# Side-chain swaps in a nanobody modelled against an actinomycete NUDIX hydrolase

The starting design was a 120-residue nanobody (VHH) that sat against a NUDIX hydrolase from Actinomycetes, engaging it with all three CDRs and part of the framework. All structures and binding outcomes here were computed, and none came from an assay.

Target sequence: MTNLRGNPCDNTSVGVLITDPAGRLLLLRRATAPVGMAPVAGHVDDHGTPADAARREVTEEVGLTVRTLDPVADGWRPNACRRRPGPRGTGHHWFVYRAAVTGAVRADPEAAHEVGWYTPDEVRDLADRTVAHARGHVGAERFAEAPGIEPVWLRFLHDLALVDTATADLAAVDALAAGRPPRPRA

Starting nanobody: QVQLQESGGGLVQAGGSLRLSCAASGSLSNINGMGWYRQAPGKQRELVAAINFLGIPNYANSVKGRFTISRDNAANTVYLQMNSLKPEDTAVYYCNVRDLSGDFIVTDYWGQGTQVTVSS

Co-folded model of the target and the binder:
């Protein structure tokens, strides 16, 4: 095992959907690349099972305690990573969970610039920002100032019926998630 | 495979109400969303309302406050209560069920459509 400063990508990530009783979704404004709003997420690394990693990420990133953790979906996505490439190339096998939590939100500033609860309408507005950026209508600087959903997460939220995004727009979002530059409007 | 049974469409005067239902049956892995889309002549199909596996609804802006989506998980049935109908709501309404299987394989199932006509 090579232990350089900063682990290479292990090609395995978890994501955790947390909602409140009003139906709002917990999202973080990511402090690291890729830019965007996302649920709690992180690499599994050597932190045990994906479920173990999911519990750890919730506590570390937002200070909440997981009461229940239910698998929702898992599978491969060829999304870009800020780390050096892993043995499986570009992408991650994602394990997505839903969690019931206790405690008060306390953001880890290394993980997030801000954390908040977002209504379905607000999630849709954030998704629209991501589509605009993916289609080349909003440049990288303006997207960083007022981000939408992190691109791979927009794909997940769409697939999980948490937001509705047109098929043609999703193709642009997928390309952005894979690290390709935004495409201009055709 | 999956079968969708839609009902509840028809002709109604402006200001009236209709209730659509859609029951899903067959080989389902994990229904993650159910809802309705609509298509008027010469227009693209658009979302009307959907409800996800967390029970959270999502509405098009044009129907908020007038339409209500609900889901009976035990019966795999979704309902759309449409109040204060306007002529602009005239369209074919299609039930949609989104099933998610392993490896993020998303399958969308569509109903045959039910006509809703709102007269002045």
């Amino acid at each position: 095992m090579t232990n350089l400063r900063g682990n290479p990508c292990d090609n395995t990530s978890v994501g955790v959907l947390i909602t409140d009783p009003a139906g709002r979704l917990l999202l973080l404004r990511r402090a690291t690349a890729p830019v965007g709003m996302a649920p709690v997420a992180g690499h599994v690394d050597d932190h045990g099972t994906p479920a173990d990693a999911a519990r750890r990420e919730v506590t570390e990133e937002v200070g909440l305690t997981v009461r229940t953790l239910d698998p929702v979906a898992d599978g491969w996505r060829p999304n870009a990573c800020r780390r050096r490439p892993g043995p499986r190339g570009t992408g991650h096998h994602w394990f997505v969970y839903r969690a019931a939590v206790t405690g008060a939100v306390r953001a880890d500033p290394e993980a997030a610039h801000e954390v908040g609860w977002y209504t379905p309408d607000e999630v849709r507005d954030l998704a629209d920002r991501t589509v605009a950026h993916a289609r080349g209508h909003v440049g990288a600087e303006r997207f960083a100032e007022a981000p939408g959903i992190e691109p791979v997460w927009l794909r997940f939220l769409h697939d999980l019926a948490l937001v509705d995004t047109a098929t043609a727009d999703l193709a642009a979002v997928d390309a952005l998630a894979a690290g390709r530059p935004p495409r201009p409007r055709a | 495979q999956v079968q969708l049974q839609e009902s509840g469409g028809g002709l109604v005067q402006a200001g009236g109400s209709l209730r659509l239902s859609c029951a899903a049956s067959g080989s389902l892995s994990n229904i993650n969303g159910m809802g309705w889309y609509r298509q008027a002549p010469g227009k693209q199909r658009e979302l009307v309302a959907a409800i996800n596996f967390l029970g959270i609804p999502n509405y098009a802006n044009s129907v908020k406050g007038r339409f209500t989506i609900s889901r009976d998980n035990a019966a795999n049935t979704v309902y759309l209560q449409m109040n204060s109908l306007k002529p602009e709501d005239t369209a074919v309404y299609y039930c949609n069920v989104r099933d998610l299987s392993g490896d993020f394989i998303v399958t969308d199932y569509w109903g045959q459509g039910t006509q809703v006509t709102v007269s002045s």

Residues are numbered sequentially along each chain, not by an antibody scheme. CDR3 lay along the target strand around Asp74 and against the helix carrying His158. CDR1 and CDR2 met the end of that helix, and CDR2 and the framework reached the following loop and a helix bearing Asp121 and Arg124.

Each design made one swap in the parent, the best sequence up to that point. Only a predicted improvement was carried forward.

## R98S

The R98S variant was predicted to be a far weaker binder than the parent. The binder's Arg98, in CDR3, had rested against target His158 and hydrogen-bonded to both its side chain and its backbone. Serine is too short to do the same, and the complex could no longer be placed reliably.

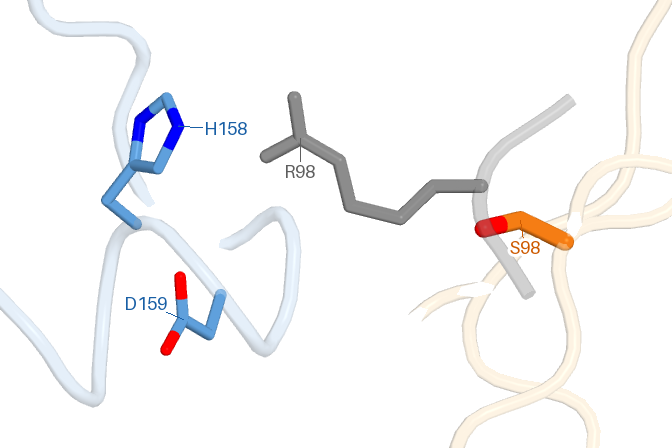
R98S beside target His158 and Asp159, with the old side chain in gray, the new one in orange and target residues in blue. Each close-up shows one of several predicted models, with close polar atoms joined by dashes; the text counts only contacts that most of the models share.

## R98L

The sequence containing R98L bound much more loosely in the model. Leucine restored some bulk but has no side-chain hydrogen-bond donors, and the binding arrangement was again uncertain. Both results suggested that target His158 called for arginine's combination of reach and polarity.

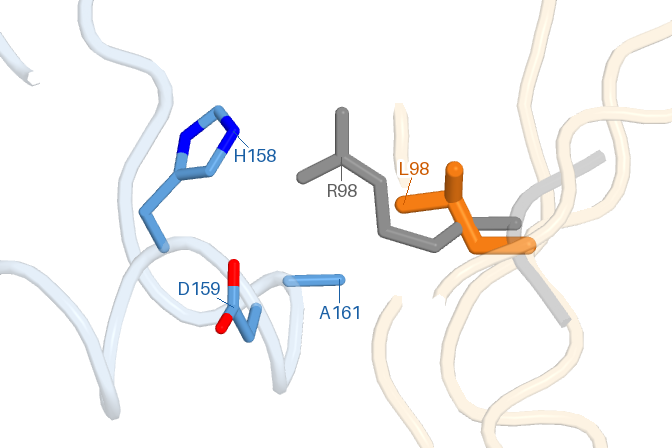
R98L with target His158, Asp159 and Ala161.

## F104R

For this binder, F104R strongly hindered predicted binding. Phe104 in CDR3 had lain against target Ala73, Asp74, Gly75, Trp94 and Phe156. Arginine gave up that packing and brought a positive charge close to target Arg77. The binder's neighbouring Asp103 also lost its hydrogen bonds to the backbone of target Asp74 and Trp76, so the ring probably helped hold CDR3 against the strand.

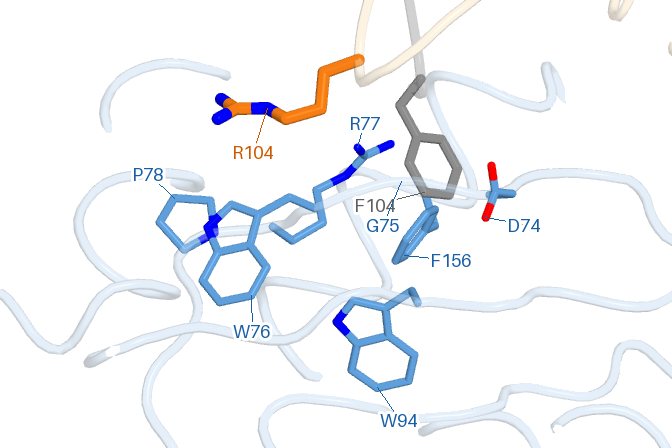
F104R with the target stretch from Asp74 to Pro78, along with Trp94 and Phe156.

## N58K

Weaker binding was computed for N58K. Asn58 in CDR2 had hydrogen-bonded to target Arg124, whereas lysine formed a salt bridge with target Asp164. The binder's Asn30 and Phe53 gained contacts, but its framework Lys64 lost a salt bridge to target Asp121 and moved away from Arg124. The new ion pair apparently did not make up for the interactions it displaced.

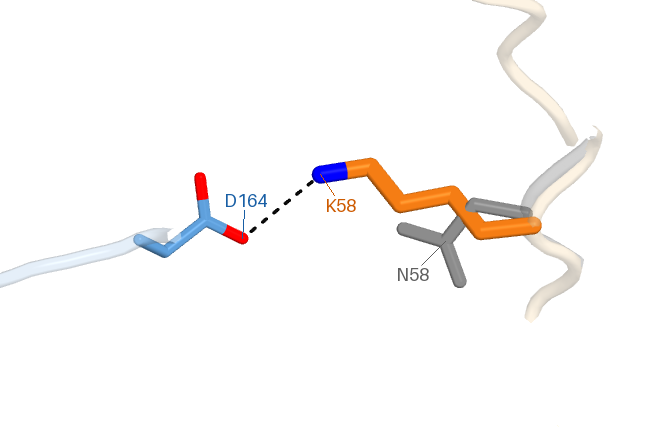
N58K near target Asp164, with the old binder laid onto the new pose.

## N58D

N58D amounted to a downgrade in predicted binding. Aspartate might seem a natural partner for target Arg124, but it only grazed that residue. The binder's Asn30 again gained a hydrogen bond, and its Lys64 again lost the salt bridge. With Arg124 and Asp164 both nearby on the target, this site may have suited neither charge.

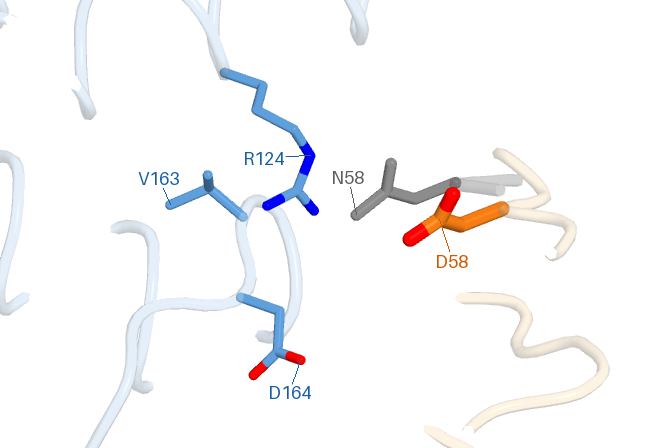
N58D with target Arg124, Val163 and Asp164.

## N52S

The modelled consequence of N52S for complex formation was a gain, and this design became the parent. Asn52 in CDR2 had touched target Ala161 and hydrogen-bonded to its backbone. Serine gave up the bond but fitted against both Ala161 and Leu162. The binder's Ile56 also reached Leu162, and its Phe104 reached target Arg77. The smaller side chain probably let CDR2 settle closer to the target loop.

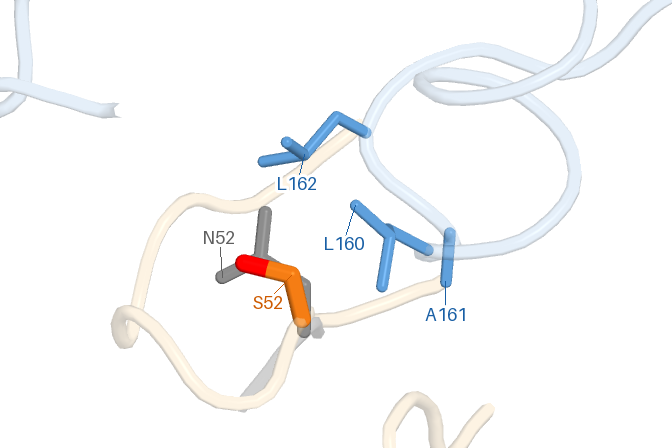
N52S with target Leu160, Ala161 and Leu162.

## G33A

The G33A variant was about equal to the parent in predicted binding. Glycine and alanine at this CDR1 position both made only marginal contact with target Ala161. The binder's Leu100 gained packing against target Leu160 while its Tyr37 lost a hydrogen bond to target Asp164, changes that may have offset each other.

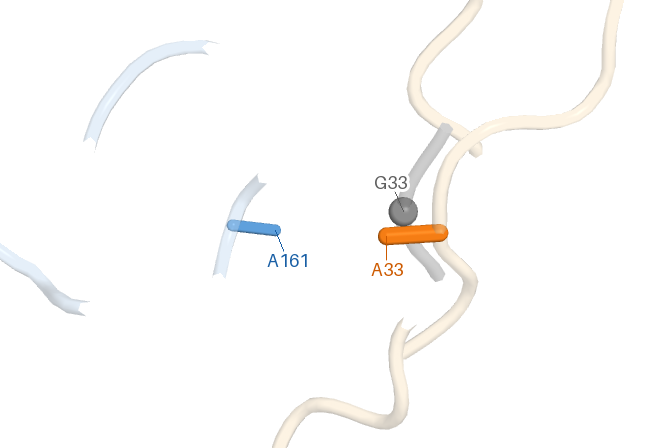
G33A beside target Ala161.

## P57N

The sequence containing P57N bound with essentially unchanged tightness in the model. This CDR2 position only brushed target Pro120, before and after. New contacts from the binder's Phe53, Leu54 and Leu100 brought no evident benefit.

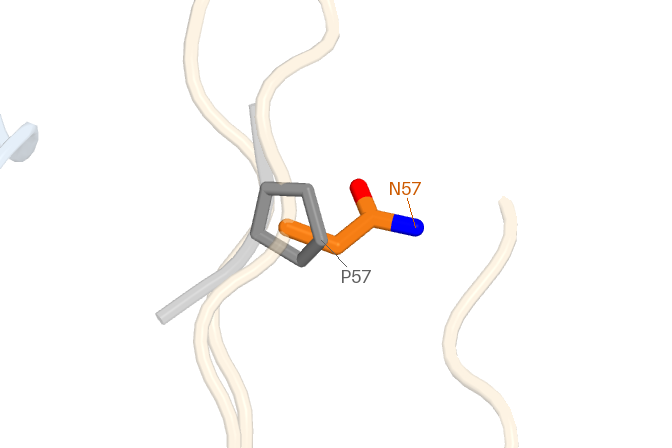
P57N, with no target residue close enough to be drawn.

## N30S

N30S helped predicted binding and joined N52S in the parent. Asn30 in CDR1 had hydrogen-bonded to the backbone of target Val72, whereas serine made no lasting contact. The binder's Ile31 now lay against Val72, and its Tyr37 and Arg98 gained packing with target Asp164 and His158 respectively, although its Asn32 left target Leu160. The benefit seemed indirect, perhaps arising because CDR1 was free to present a hydrophobic side chain to the valine.

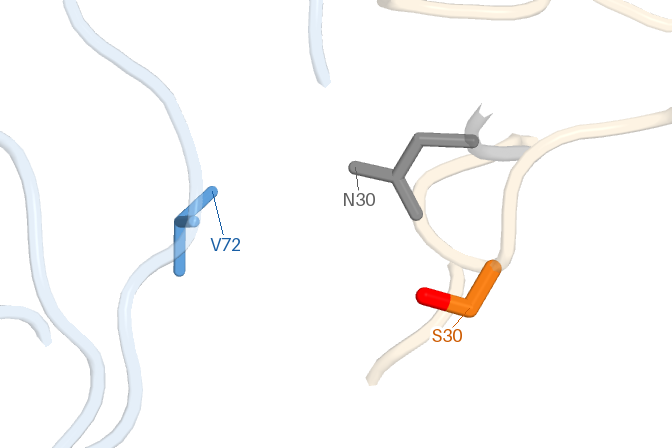
N30S near target Val72.

## S52N

Much weaker binding was computed for S52N, which returned the original residue to this CDR2 position. Asparagine recovered its hydrogen bond to the backbone of target Ala161 and kept contact with Leu162. However, the binder's Leu54 and Ile56 both lost Leu162, and its Asn61 lost a hydrogen bond to target Arg124. This supported the inference that the larger residue held its neighbours off the target.

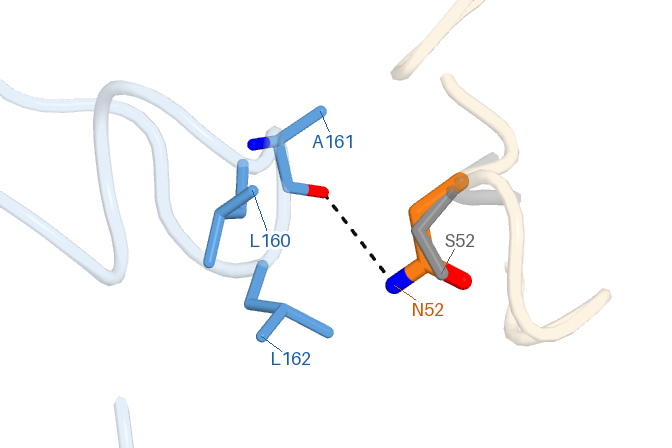
S52N with target Leu160, Ala161 and Leu162.

## N58Q

N58Q was a neutral swap for predicted binding. In this parent, the binder's Asn58 only skimmed target Arg124 and the loop from Leu162 to Asp164. The longer glutamine hydrogen-bonded to the backbone of target Ala161 and touched Val163, without a clear return. An uncharged amide was thus tolerated where charges had not been, although those were tried in an earlier parent.

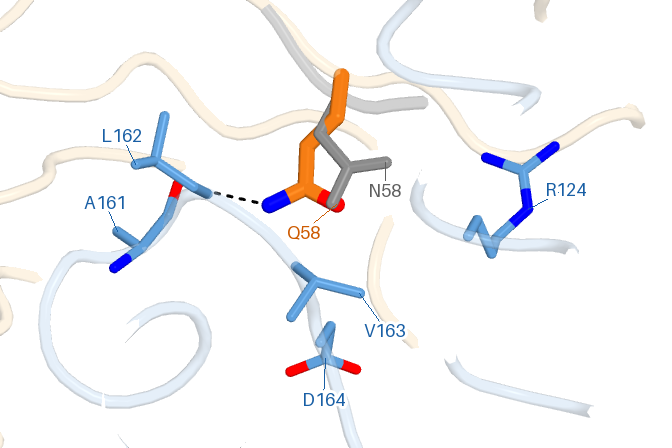
N58Q with target Arg124 and the loop from Ala161 to Asp164.

## L100I

L100I made no appreciable difference to modelled complex formation. Leu100 in CDR3 had touched target Ala73 and Leu160, and isoleucine kept Leu160 while exchanging Ala73 for Asp159. The binder's Phe104 gained a backbone hydrogen bond with target Asp74 but lost contact with Trp94. Either aliphatic shape appeared adequate here.

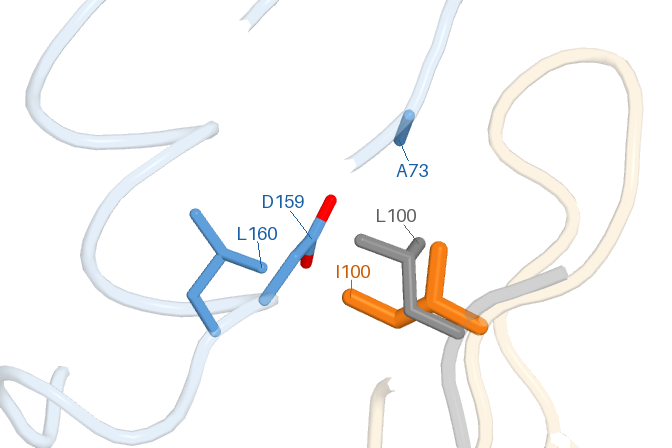
L100I with target Ala73, Asp159 and Leu160.

## S52T

The S52T variant was predicted to be a weaker binder than the parent. Threonine kept serine's contact with target Leu162 and added one with Ala161, so the contacts did not explain the loss. Its extra methyl group may have crowded a site where asparagine also seemed too large.

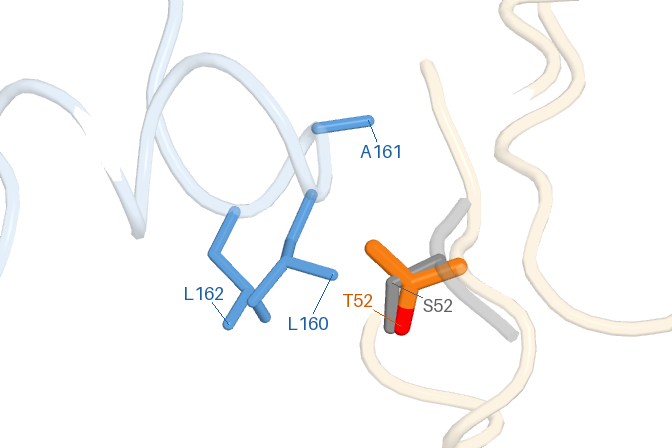
S52T with target Leu160, Ala161 and Leu162.

## P57L

The sequence containing P57L bound about as tightly as the parent in the model. Like proline and asparagine, leucine at this CDR2 position scarcely reached target Pro120. In CDR3, the backbone pairing with target Asp74 passed from Asp103 to Gly102, and Phe104 lost contact with target Trp94, at no apparent cost.

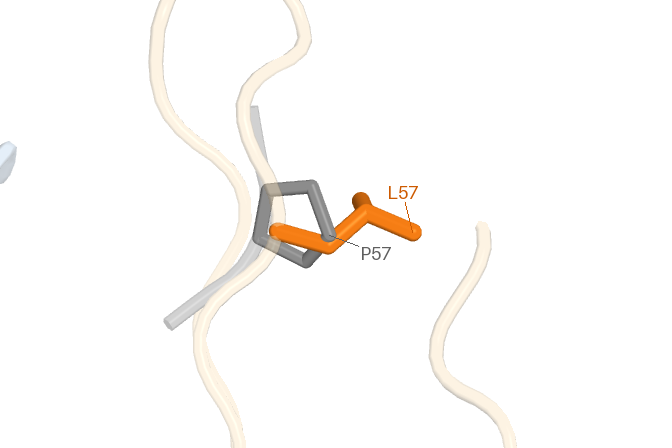
P57L, with no target residue near enough to be shown.

## G102D

For this binder, G102D was predicted to be binding-neutral. Gly102 in CDR3 had made only glancing contact with target Asp74. Aspartate set a like charge beside it, and the binder's Tyr37 lost its packing against target Asp164. Solvent at the edge of the interface may have softened the repulsion.

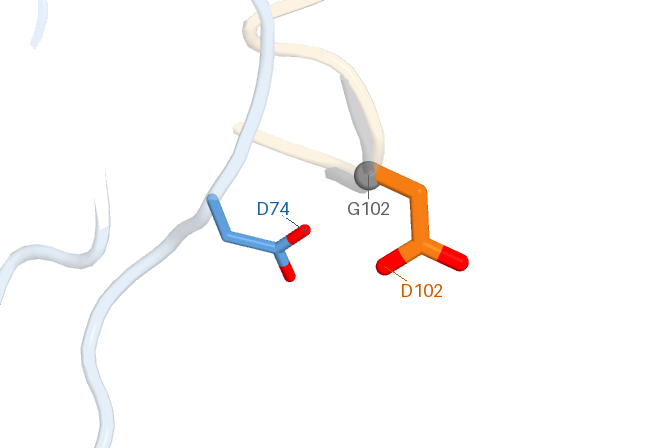
G102D beside target Asp74.

## N30S+N52S

The best design overall carried N30S+N52S. It was predicted to bind far better than the starting nanobody, and its interface was modelled with confidence.

Final nanobody: QVQLQESGGGLVQAGGSLRLSCAASGSLSSINGMGWYRQAPGKQRELVAAISFLGIPNYANSVKGRFTISRDNAANTVYLQMNSLKPEDTAVYYCNVRDLSGDFIVTDYWGQGTQVTVSS

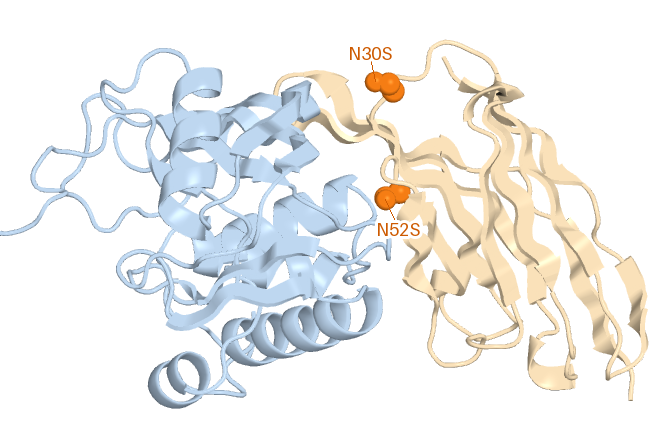
The final complex, with the target in pale blue, the binder in pale orange and the side chains changed by N30S+N52S as orange spheres.

## What the predictions favored

The predictions favored a CDR3 anchored by Arg98, long and polar against target His158, and by Phe104, whose ring lay among the target's Ala73 to Gly75, Trp94, Val96 and Phe156. The binder's Asp103 bonded to the adjoining target backbone, and leucine or isoleucine at position 100 covered target Leu160.

In CDR1 and CDR2 they favored serine at positions 30 and 52, which appeared to let hydrophobic neighbours approach: Ile31 to target Val72, and Leu54 and Ile56 to target Leu162. The binder's Phe53 lay against target Val72, Arg98 and Leu160. In the framework, Tyr37 and Leu47 met target Asp164, Asn61 bonded to target Arg124, and Lys64 paired with target Asp121, though only the CDRs were varied. Binder positions 33, 57 and 102 tolerated the swaps tried.

The changes to avoid were serine or leucine at binder position 98, arginine at 104, either charge at 58, and residues larger than serine at 52. Close packing seemed to count for more than an added polar contact, since both predicted improvements gave up a hydrogen bond.